# Tuning a nanobody against PhnG

The starting design is a nanobody that sits against a helical face of its target, PhnG, a protein of the phosphonate C-P lyase system from Bacillaceae.

Target sequence: MEQTLRSEVLAEAPLEELVQWVGQIEEVAEVTVMKKPELGLVMMRVKESVEEQMFNLGELLITECTVSVDGDLGFSAILGQHEQKGKALAIIDAVLHSPSIKWVDIKIEIEKWLEVKRHQQEFEKKKQFVMMNRTKVNFDVMDE

Starting nanobody: EVQLVESGGGLVQAGGSLRLSCVASGIDVDSNFFAWYRQPPGNERDWVATIMPLPTFYADSVKGRFTVSRDNAKNTLYLQMNSLEPEDTATYYCWDFDGDIWGQGTLVTVSS

Modelled complex:
Amino acid sequence: MEQTLRSEVLAEAPLEELVQWVGQIEEVAEVTVMKKPELGLVMMRVKESVEEQMFNLGELLITECTVSVDGDLGFSAILGQHEQKGKALAIIDAVLHSPSIKWVDIKIEIEKWLEVKRHQQEFEKKKQFVMMNRTKVNFDVMDE
Amino acid sequence: EVQLVESGGGLVQAGGSLRLSCVASGIDVDSNFFAWYRQPPGNERDWVATIMPLPTFYADSVKGRFTVSRDNAKNTLYLQMNSLEPEDTATYYCWDFDGDIWGQGTLVTVSS
Repeated sequence: MEQTLRSEVLAEAPLEELVQWVGQIEEVAEVTVMKKPELGLVMMRVKESVEEQMFNLGELLITECTVSVDGDLGFSAILGQHEQKGKALAIIDAVLHSPSIKWVDIKIEIEKWLEVKRHQQEFEKKKQFVMMNRTKVNFDVMDE
Repeated sequence: EVQLVESGGGLVQAGGSLRLSCVASGIDVDSNFFAWYRQPPGNERDWVATIMPLPTFYADSVKGRFTVSRDNAKNTLYLQMNSLEPEDTATYYCWDFDGDIWGQGTLVTVSS
């Protein structure tokens, strides 16, 4: 699974499933919070189509977290206020990027779990699309 | 070749219980990834549960009522369904993720 897609699937995964992975990791590793889950703001920018210039539309609330898992750093940044999820994602990120052989089996299982989550998320998007077409709900935010 | 055969479906009253079986051949249930899905009449398939070597995951709608398990000696997966509701009426399928193999399904009908 490509790294960008992996991050998207993880960000949409339910917190309670992420916590199960974290529990398995914490049974065999020491987790240290290096930077607590903190709310931040990032500038939302869009490209203006007439002059092709970037404009600031506003600020997005994000949650950022940095952890160490047995000395390997992990990082998360997600939209909204999700402190527990931010920590969980950072812990999983540390394991997924760790060179340690102790994580080989859990990495394999997490990757397969992510493929199942991706499949579920794609299915849910198709289901929502069908329901919107039946009700003829239009999204006015997409101008082309 | 890999085959999955579900059984144990039937008619049950609301509040009742059923246990579904998925017998696997050509693949071991103890070391591979499986899921239970269900398809309500006239609807799309919905995820029910995932069985992995380490953890098990459940859809919110079935948590606390449904339990998955394995019997390695019989190479069989189980879905124990308790406190059944009419909304649980569906054809239930087991799925081998790695091989992308589905069983034929077993119908569960929950009457009110």

Numbering runs sequentially along each chain and follows no antibody scheme. Residues belong to the nanobody unless marked as the target's.

In CDR2, Met52, Pro55 and Phe57 gather around target Trp21, with Met52 and Phe57 also reaching target Trp113, while Pro53 and Leu54 lie against target Glu109. Phe33 in CDR1 meets target Glu109 and Lys112, and Phe97 in CDR3 covers target Glu115 and Val116. Salt bridges join Asp98 to target Lys112, Asp46 to target Lys127, and Lys63 to target Glu16.

All structures and binding effects here come from computation rather than experiment. Each trial is built on and compared with the working design, meaning the best so far.

## Trial 1

What happens when Asp98 in CDR3 changes to Glu?

The variant ranks worse and is set aside. Asp98 forms a salt bridge with target Lys112, and Glu keeps that charge on a longer, more flexible side chain. The variant cannot be placed reliably on the target, so the fate of the bridge is unknown.

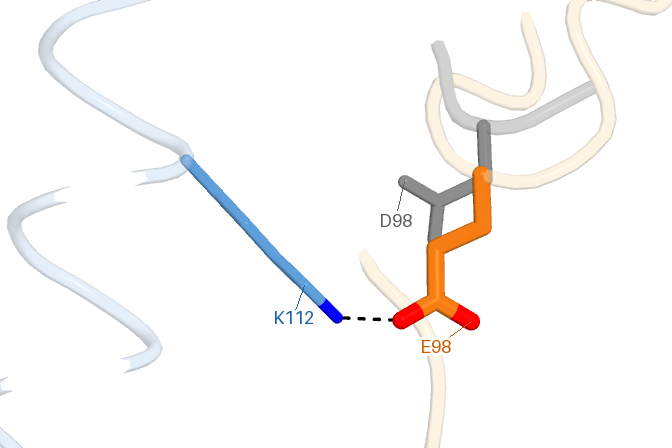
Asp98 to Glu beside target Lys112, with the old side chain in gray, the new one in orange and the target in blue. Each close-up shows one of several predicted models, with close polar atoms joined by dashes; the text goes by what most predictions agree on, which may be fewer bonds.

## Trial 2

How does the design fare with Ser31 to Asp, Phe57 to Asp and Phe97 to His?

It scores far below the working design. Ser31 has no steady contact to lose, but Phe57 rests against target Glu17, Gln20, Trp21 and Trp113, and Phe97 against target Glu115 and Val116. Making both rings polar plausibly costs hydrophobic contact, although no dependable binding mode emerges and no single mutation can be blamed.

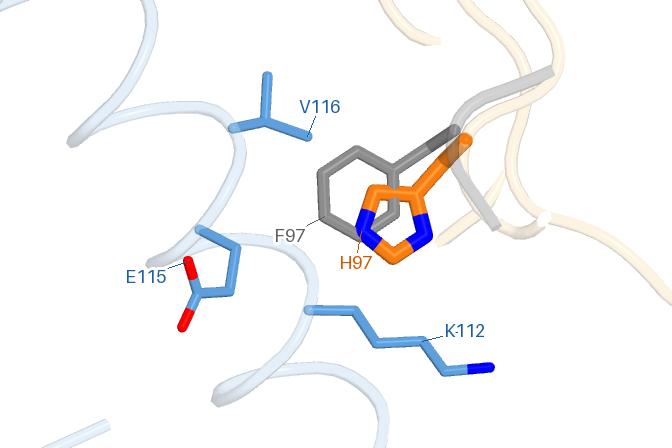
Phe97 to His near target Lys112, Glu115 and Val116, with the variant laid onto the earlier pose.

## Trial 3

What comes of pairing Phe57 to Met with Asp98 to Glu?

Predicted binding is far weaker. The pair alters both the ring beside target Trp21 and Trp113 and the bridge to target Lys112, leaving the nanobody's position uncertain. Because the drop exceeds that for Glu98 alone, Met57 probably adds a cost.

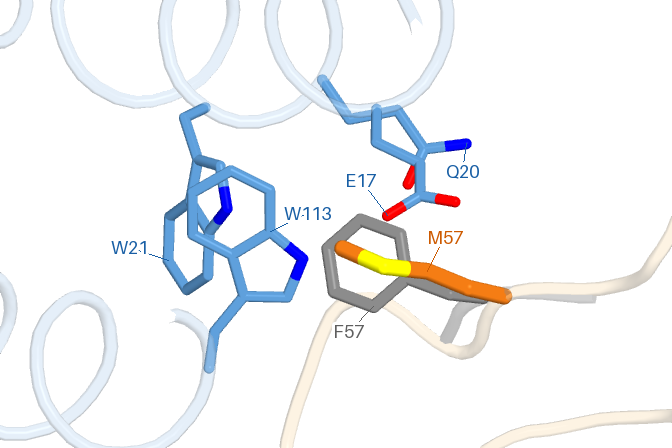
Phe57 to Met among target Glu17, Gln20, Trp21 and Trp113.

## Trial 4

What does Phe57 to Met do by itself?

It is predicted to be very harmful, so the starting design stands. Met is hydrophobic but lacks the flat, rigid face that Phe offers to target Trp21 and Trp113. The variant's contacts are uncertain, but this version of CDR2 seems to depend on the ring.

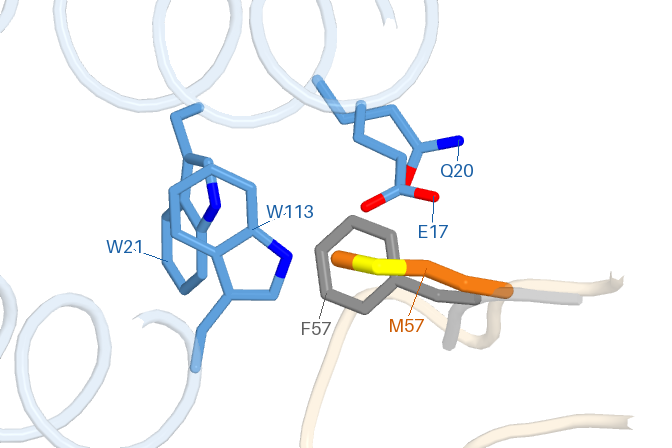
The lone Phe57 to Met mutation, with target Glu17, Gln20, Trp21 and Trp113.

## Trial 5

Where does a variant with Phe33 to Trp, Thr50 to Val and Phe97 to Met rank?

It ranks far worse. The mutations enlarge the ring beside target Glu109 and Lys112, remove the hydroxyl from a CDR2 residue that grazes target Val116 and Gln120, and replace the ring over target Glu115 and Val116. Crowding or lost packing could be responsible, but there is no trustworthy pose to tell.

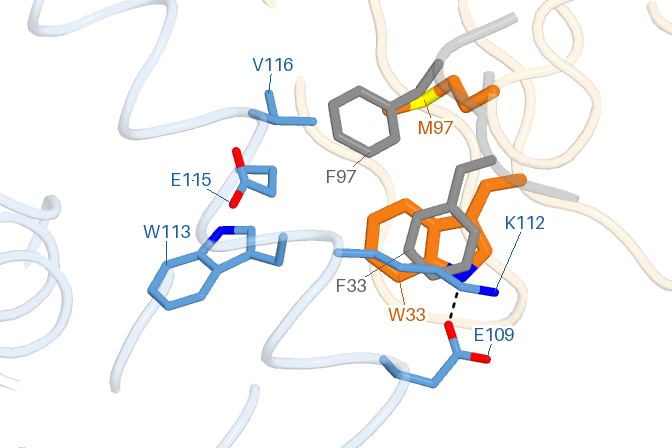
Phe33 to Trp and Phe97 to Met, with target Glu109, Lys112, Trp113, Glu115 and Val116.

## Trial 6

What follows from Pro55 to Ile together with Asp98 to Glu?

Predicted binding is stronger, and both mutations enter the working design. Pro55 touches only target Trp21, whereas the larger, branched Ile also reaches target Gln20. Glu98 keeps the salt bridge to target Lys112 and now lies against that residue too. Since Glu98 alone ranks worse, Ile55 probably makes the difference, by itself or in cooperation with it.

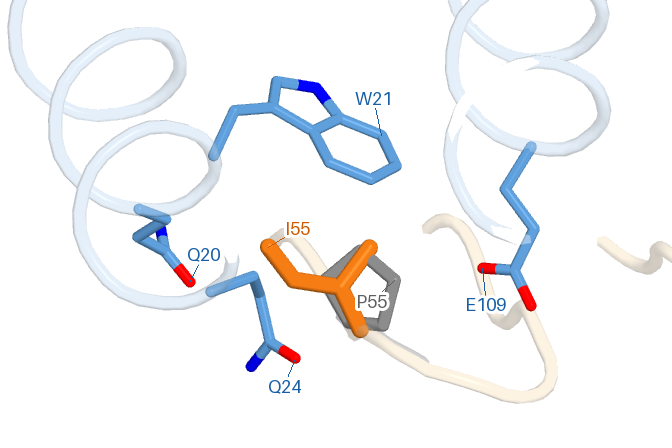
Pro55 to Ile, with target Gln20, Trp21, Gln24 and Glu109.

## Trial 7

How does the design respond to Phe97 to Met alone?

It scores below the working design, and Phe97 stays. The ring rests on target Val116, while the Met variant has no well-defined placement. A broad, rigid side chain may cover this small hydrophobic spot better than a flexible one.

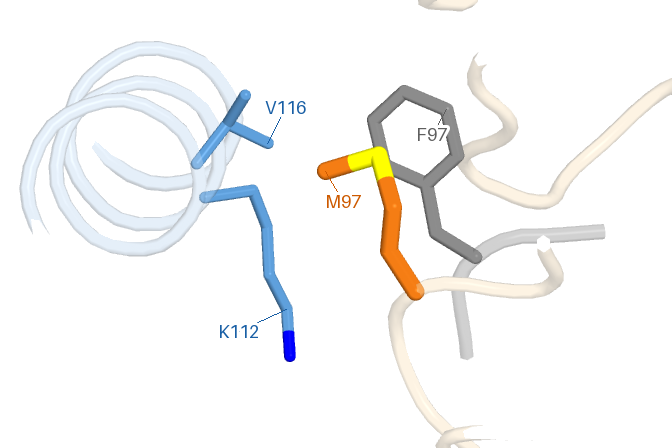
Phe97 to Met near target Lys112 and Val116.

## Trial 8

What is the effect of Pro53 to Lys with Phe57 to Glu?

The pair ranks far worse. Pro53 lies against target Glu109, and Phe57 against target Glu17, Gln20, Trp21 and Trp113. A carboxylate seems ill suited to a site of tryptophans and another acid, but the new contacts are uncertain and this trial cannot separate the mutations.

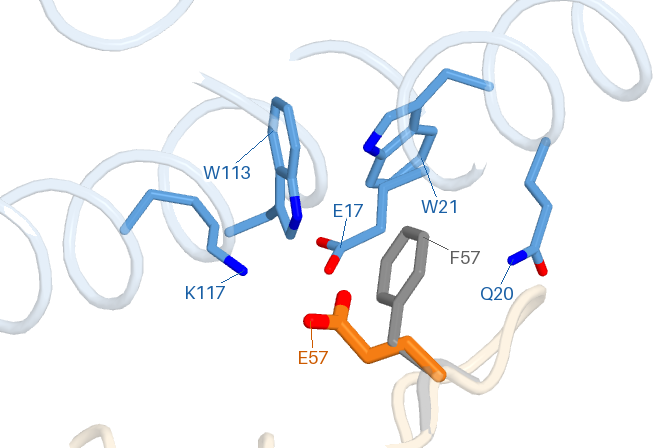
Phe57 to Glu laid onto the earlier pose, with target Glu17, Gln20, Trp21, Trp113 and Lys117.

## Trial 9

What does Thr50 to Leu do in CDR2?

It is predicted to be harmless, ranking about the same, and is not kept. Thr50 only brushes target Val116, whereas Leu settles against target Trp113 and Val116, and framework Glu44 gains contact with target Phe123. Added contacts evidently do not guarantee a better prediction.

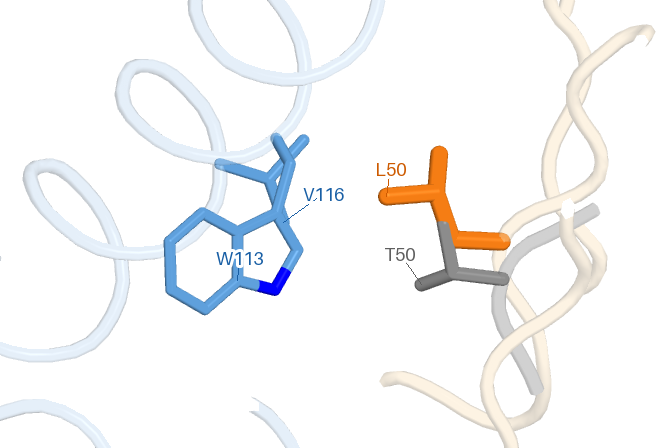
Thr50 to Leu beside target Trp113 and Val116.

## Trial 10

How do Thr50 to Ala, Pro53 to Val and Ile55 to Val perform together?

Predicted binding is weaker, so none is retained. Ala50 loses the faint touch on target Val116, Val53 still meets target Glu109, and Val55 adds target Gln24 to the contacts Ile makes. Elsewhere, Phe33 trades target Glu109 for target Val116, and Thr56 gains a backbone hydrogen bond with target Gln20. Leu54, however, loses its contact with target Ile106 and its backbone hydrogen bond with target Glu109, which may outweigh the gains.

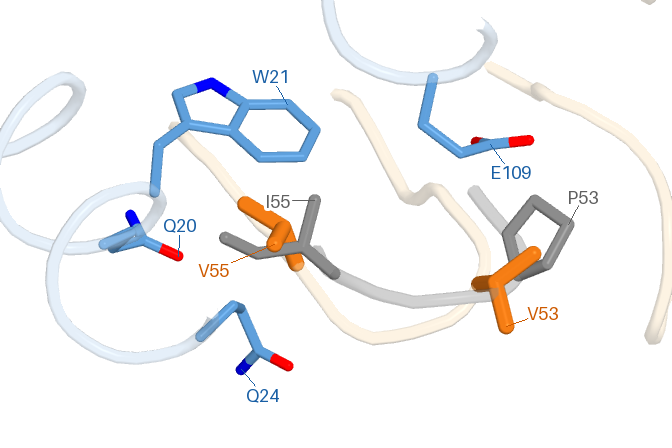
Ile55 to Val and Pro53 to Val, with target Gln20, Trp21, Gln24 and Glu109.

## Trial 11

What results from Thr50 to Asn, Pro53 to Leu and Phe97 to Trp?

The variant ranks worse and is dropped. The nanobody sits differently, with positions 50 and 97 both leaving target Val116. Asn50 hydrogen bonds to target Gln20, Leu53 makes a backbone hydrogen bond with target Glu109, and Trp97 meets target Trp113 and makes a backbone hydrogen bond with target Gln120. These bonds apparently do not repay the loss of the earlier arrangement.

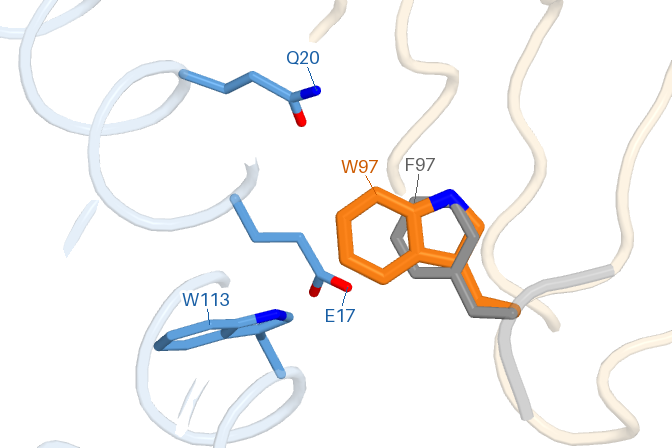
Phe97 to Trp with target Glu17, Gln20 and Trp113, the old binder laid onto the new pose.

## Trial 12

How does Pro53 to Lys fare on its own?

It scores above the working design and is carried forward. Lys53 keeps the contact with target Glu109 and adds a backbone hydrogen bond to it. Contacts also appear between Thr50 and target Val116, Ile55 and target Gln24, and Phe97 and target Lys112.

Unlike proline, lysine has a backbone NH to donate, and its positive charge may suit the nearby acid, although no salt bridge appears. This result also points to Glu57 as the likely problem in trial 8.

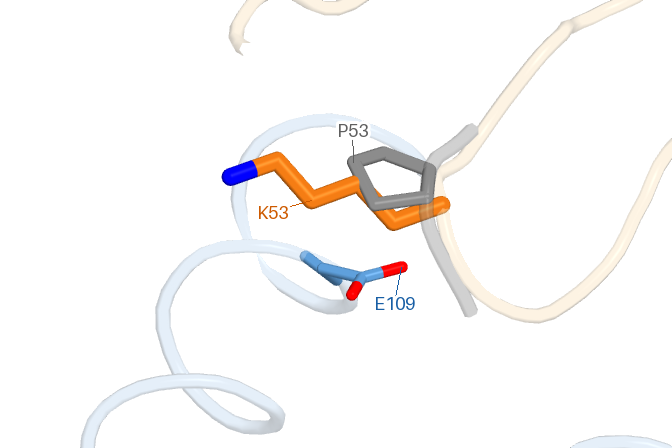
Pro53 to Lys beside target Glu109.

## Trial 13

What does Phe57 to Met do in the current working design?

It is predicted to be helpful and is kept. Met57 retains target Glu17 and Trp113, gives up target Gln20 and Trp21, and reaches target Val116. Leu54 now meets target Trp21, Ile55 meets target Trp113, and Met52 trades target Glu109 for target Val116. Phe33 loses target Glu109, and Thr50 loses target Val116.

The same mutation ranks far worse in trials 3 and 4, where positions 53 and 55 are prolines. Without them, the loop may be freer to rearrange and take over the ring's contacts.

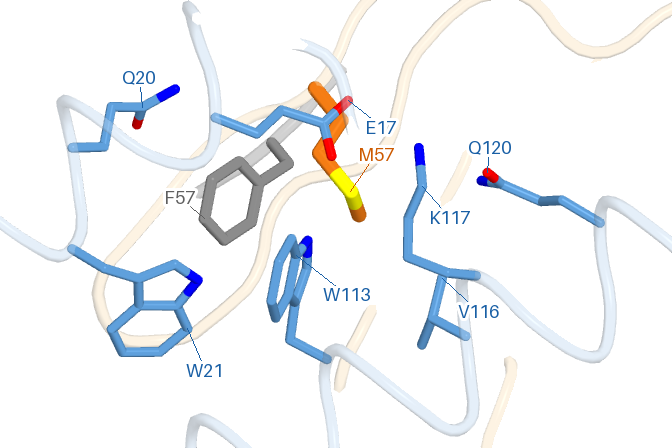
Phe57 to Met, with target Glu17, Gln20, Trp21, Trp113, Val116, Lys117 and Gln120.

## Trial 14

What happens with Ser31 to Asp in CDR1?

Predicted binding is about unchanged, and Ser31 stays. Neither residue touches the target steadily, so the added charge probably has little to act on.

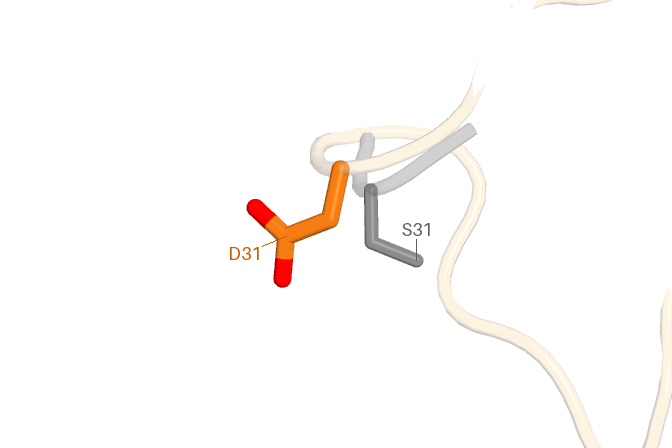
Ser31 to Asp, with no target residue near enough to draw.

## Trial 15

How does the design fare with Phe33 to Ala, Phe34 to Leu and Thr56 to Lys?

It ranks better and becomes the working design. Phe33 lies against target Lys112, whereas Ala only skims target Lys112 and Val116. Position 34 has no steady contact before or after, and Lys56 preserves the backbone hydrogen bond with target Gln20.

Target Lys112 gains a backbone hydrogen bond with Ser31 and regains a salt bridge with Glu98. Phe97 picks up target Glu115, while Met52 and Met57 lose target Val116. Removing the ring at position 33 may let target Lys112 reach polar partners, but none of these mutations is tested alone.

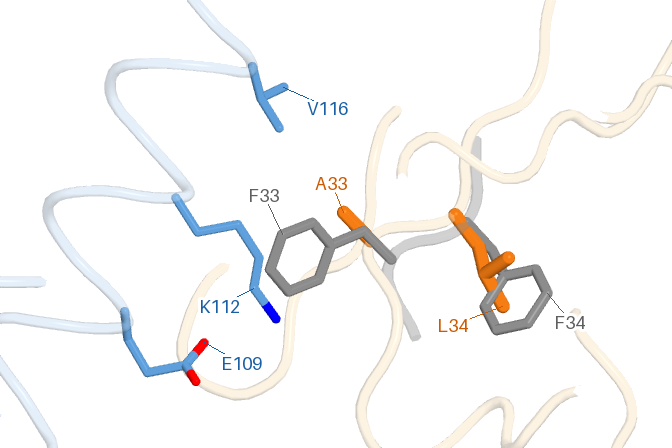
Phe33 to Ala and Phe34 to Leu, with target Glu109, Lys112 and Val116.

## What PhnG wants from a binder

The design from trial 15 is the best overall, ranking far better than the start with a confidently predicted interface. It carries Ala33, Leu34, Lys53, Ile55, Lys56, Met57 and Glu98.

Final nanobody: EVQLVESGGGLVQAGGSLRLSCVASGIDVDSNALAWYRQPPGNERDWVATIMKLIKMYADSVKGRFTVSRDNAKNTLYLQMNSLEPEDTATYYCWDFEGDIWGQGTLVTVSS

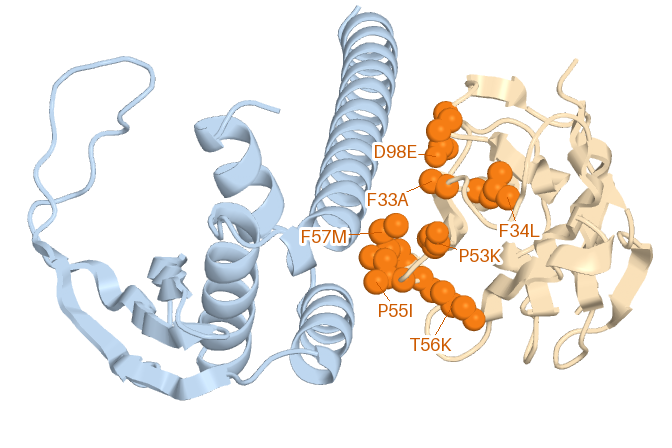
The final complex, with the target in pale blue, the binder in pale orange and side chains that differ from the start as orange spheres.

The predictions favor a hydrophobic CDR2, with Met52, Leu54, Ile55 and Met57 sharing the patch around target Trp21 and Trp113, and Lys53 lying beside target Glu109. They favor Phe at position 97, over target Glu115, Val116 and His119. Target Lys112 takes polar partners, Glu98 and the backbone at position 31, perhaps aided by a small residue at position 33.

The framework contributes too, though no trial varies it. Tyr37 and Trp47 meet target Phe123 and Gln120, respectively, while Glu44, Asp46 and Lys63 pair with target Arg134, Lys127 and Glu16.

The predictions disfavor every variant tried with an acid at position 57 or a replacement for Phe97, and they show no gain from Asp31 or Leu50. The preference at position 57 depends on its neighbors: Phe while the loop keeps its prolines, and Met once Lys53 and Ile55 are in place.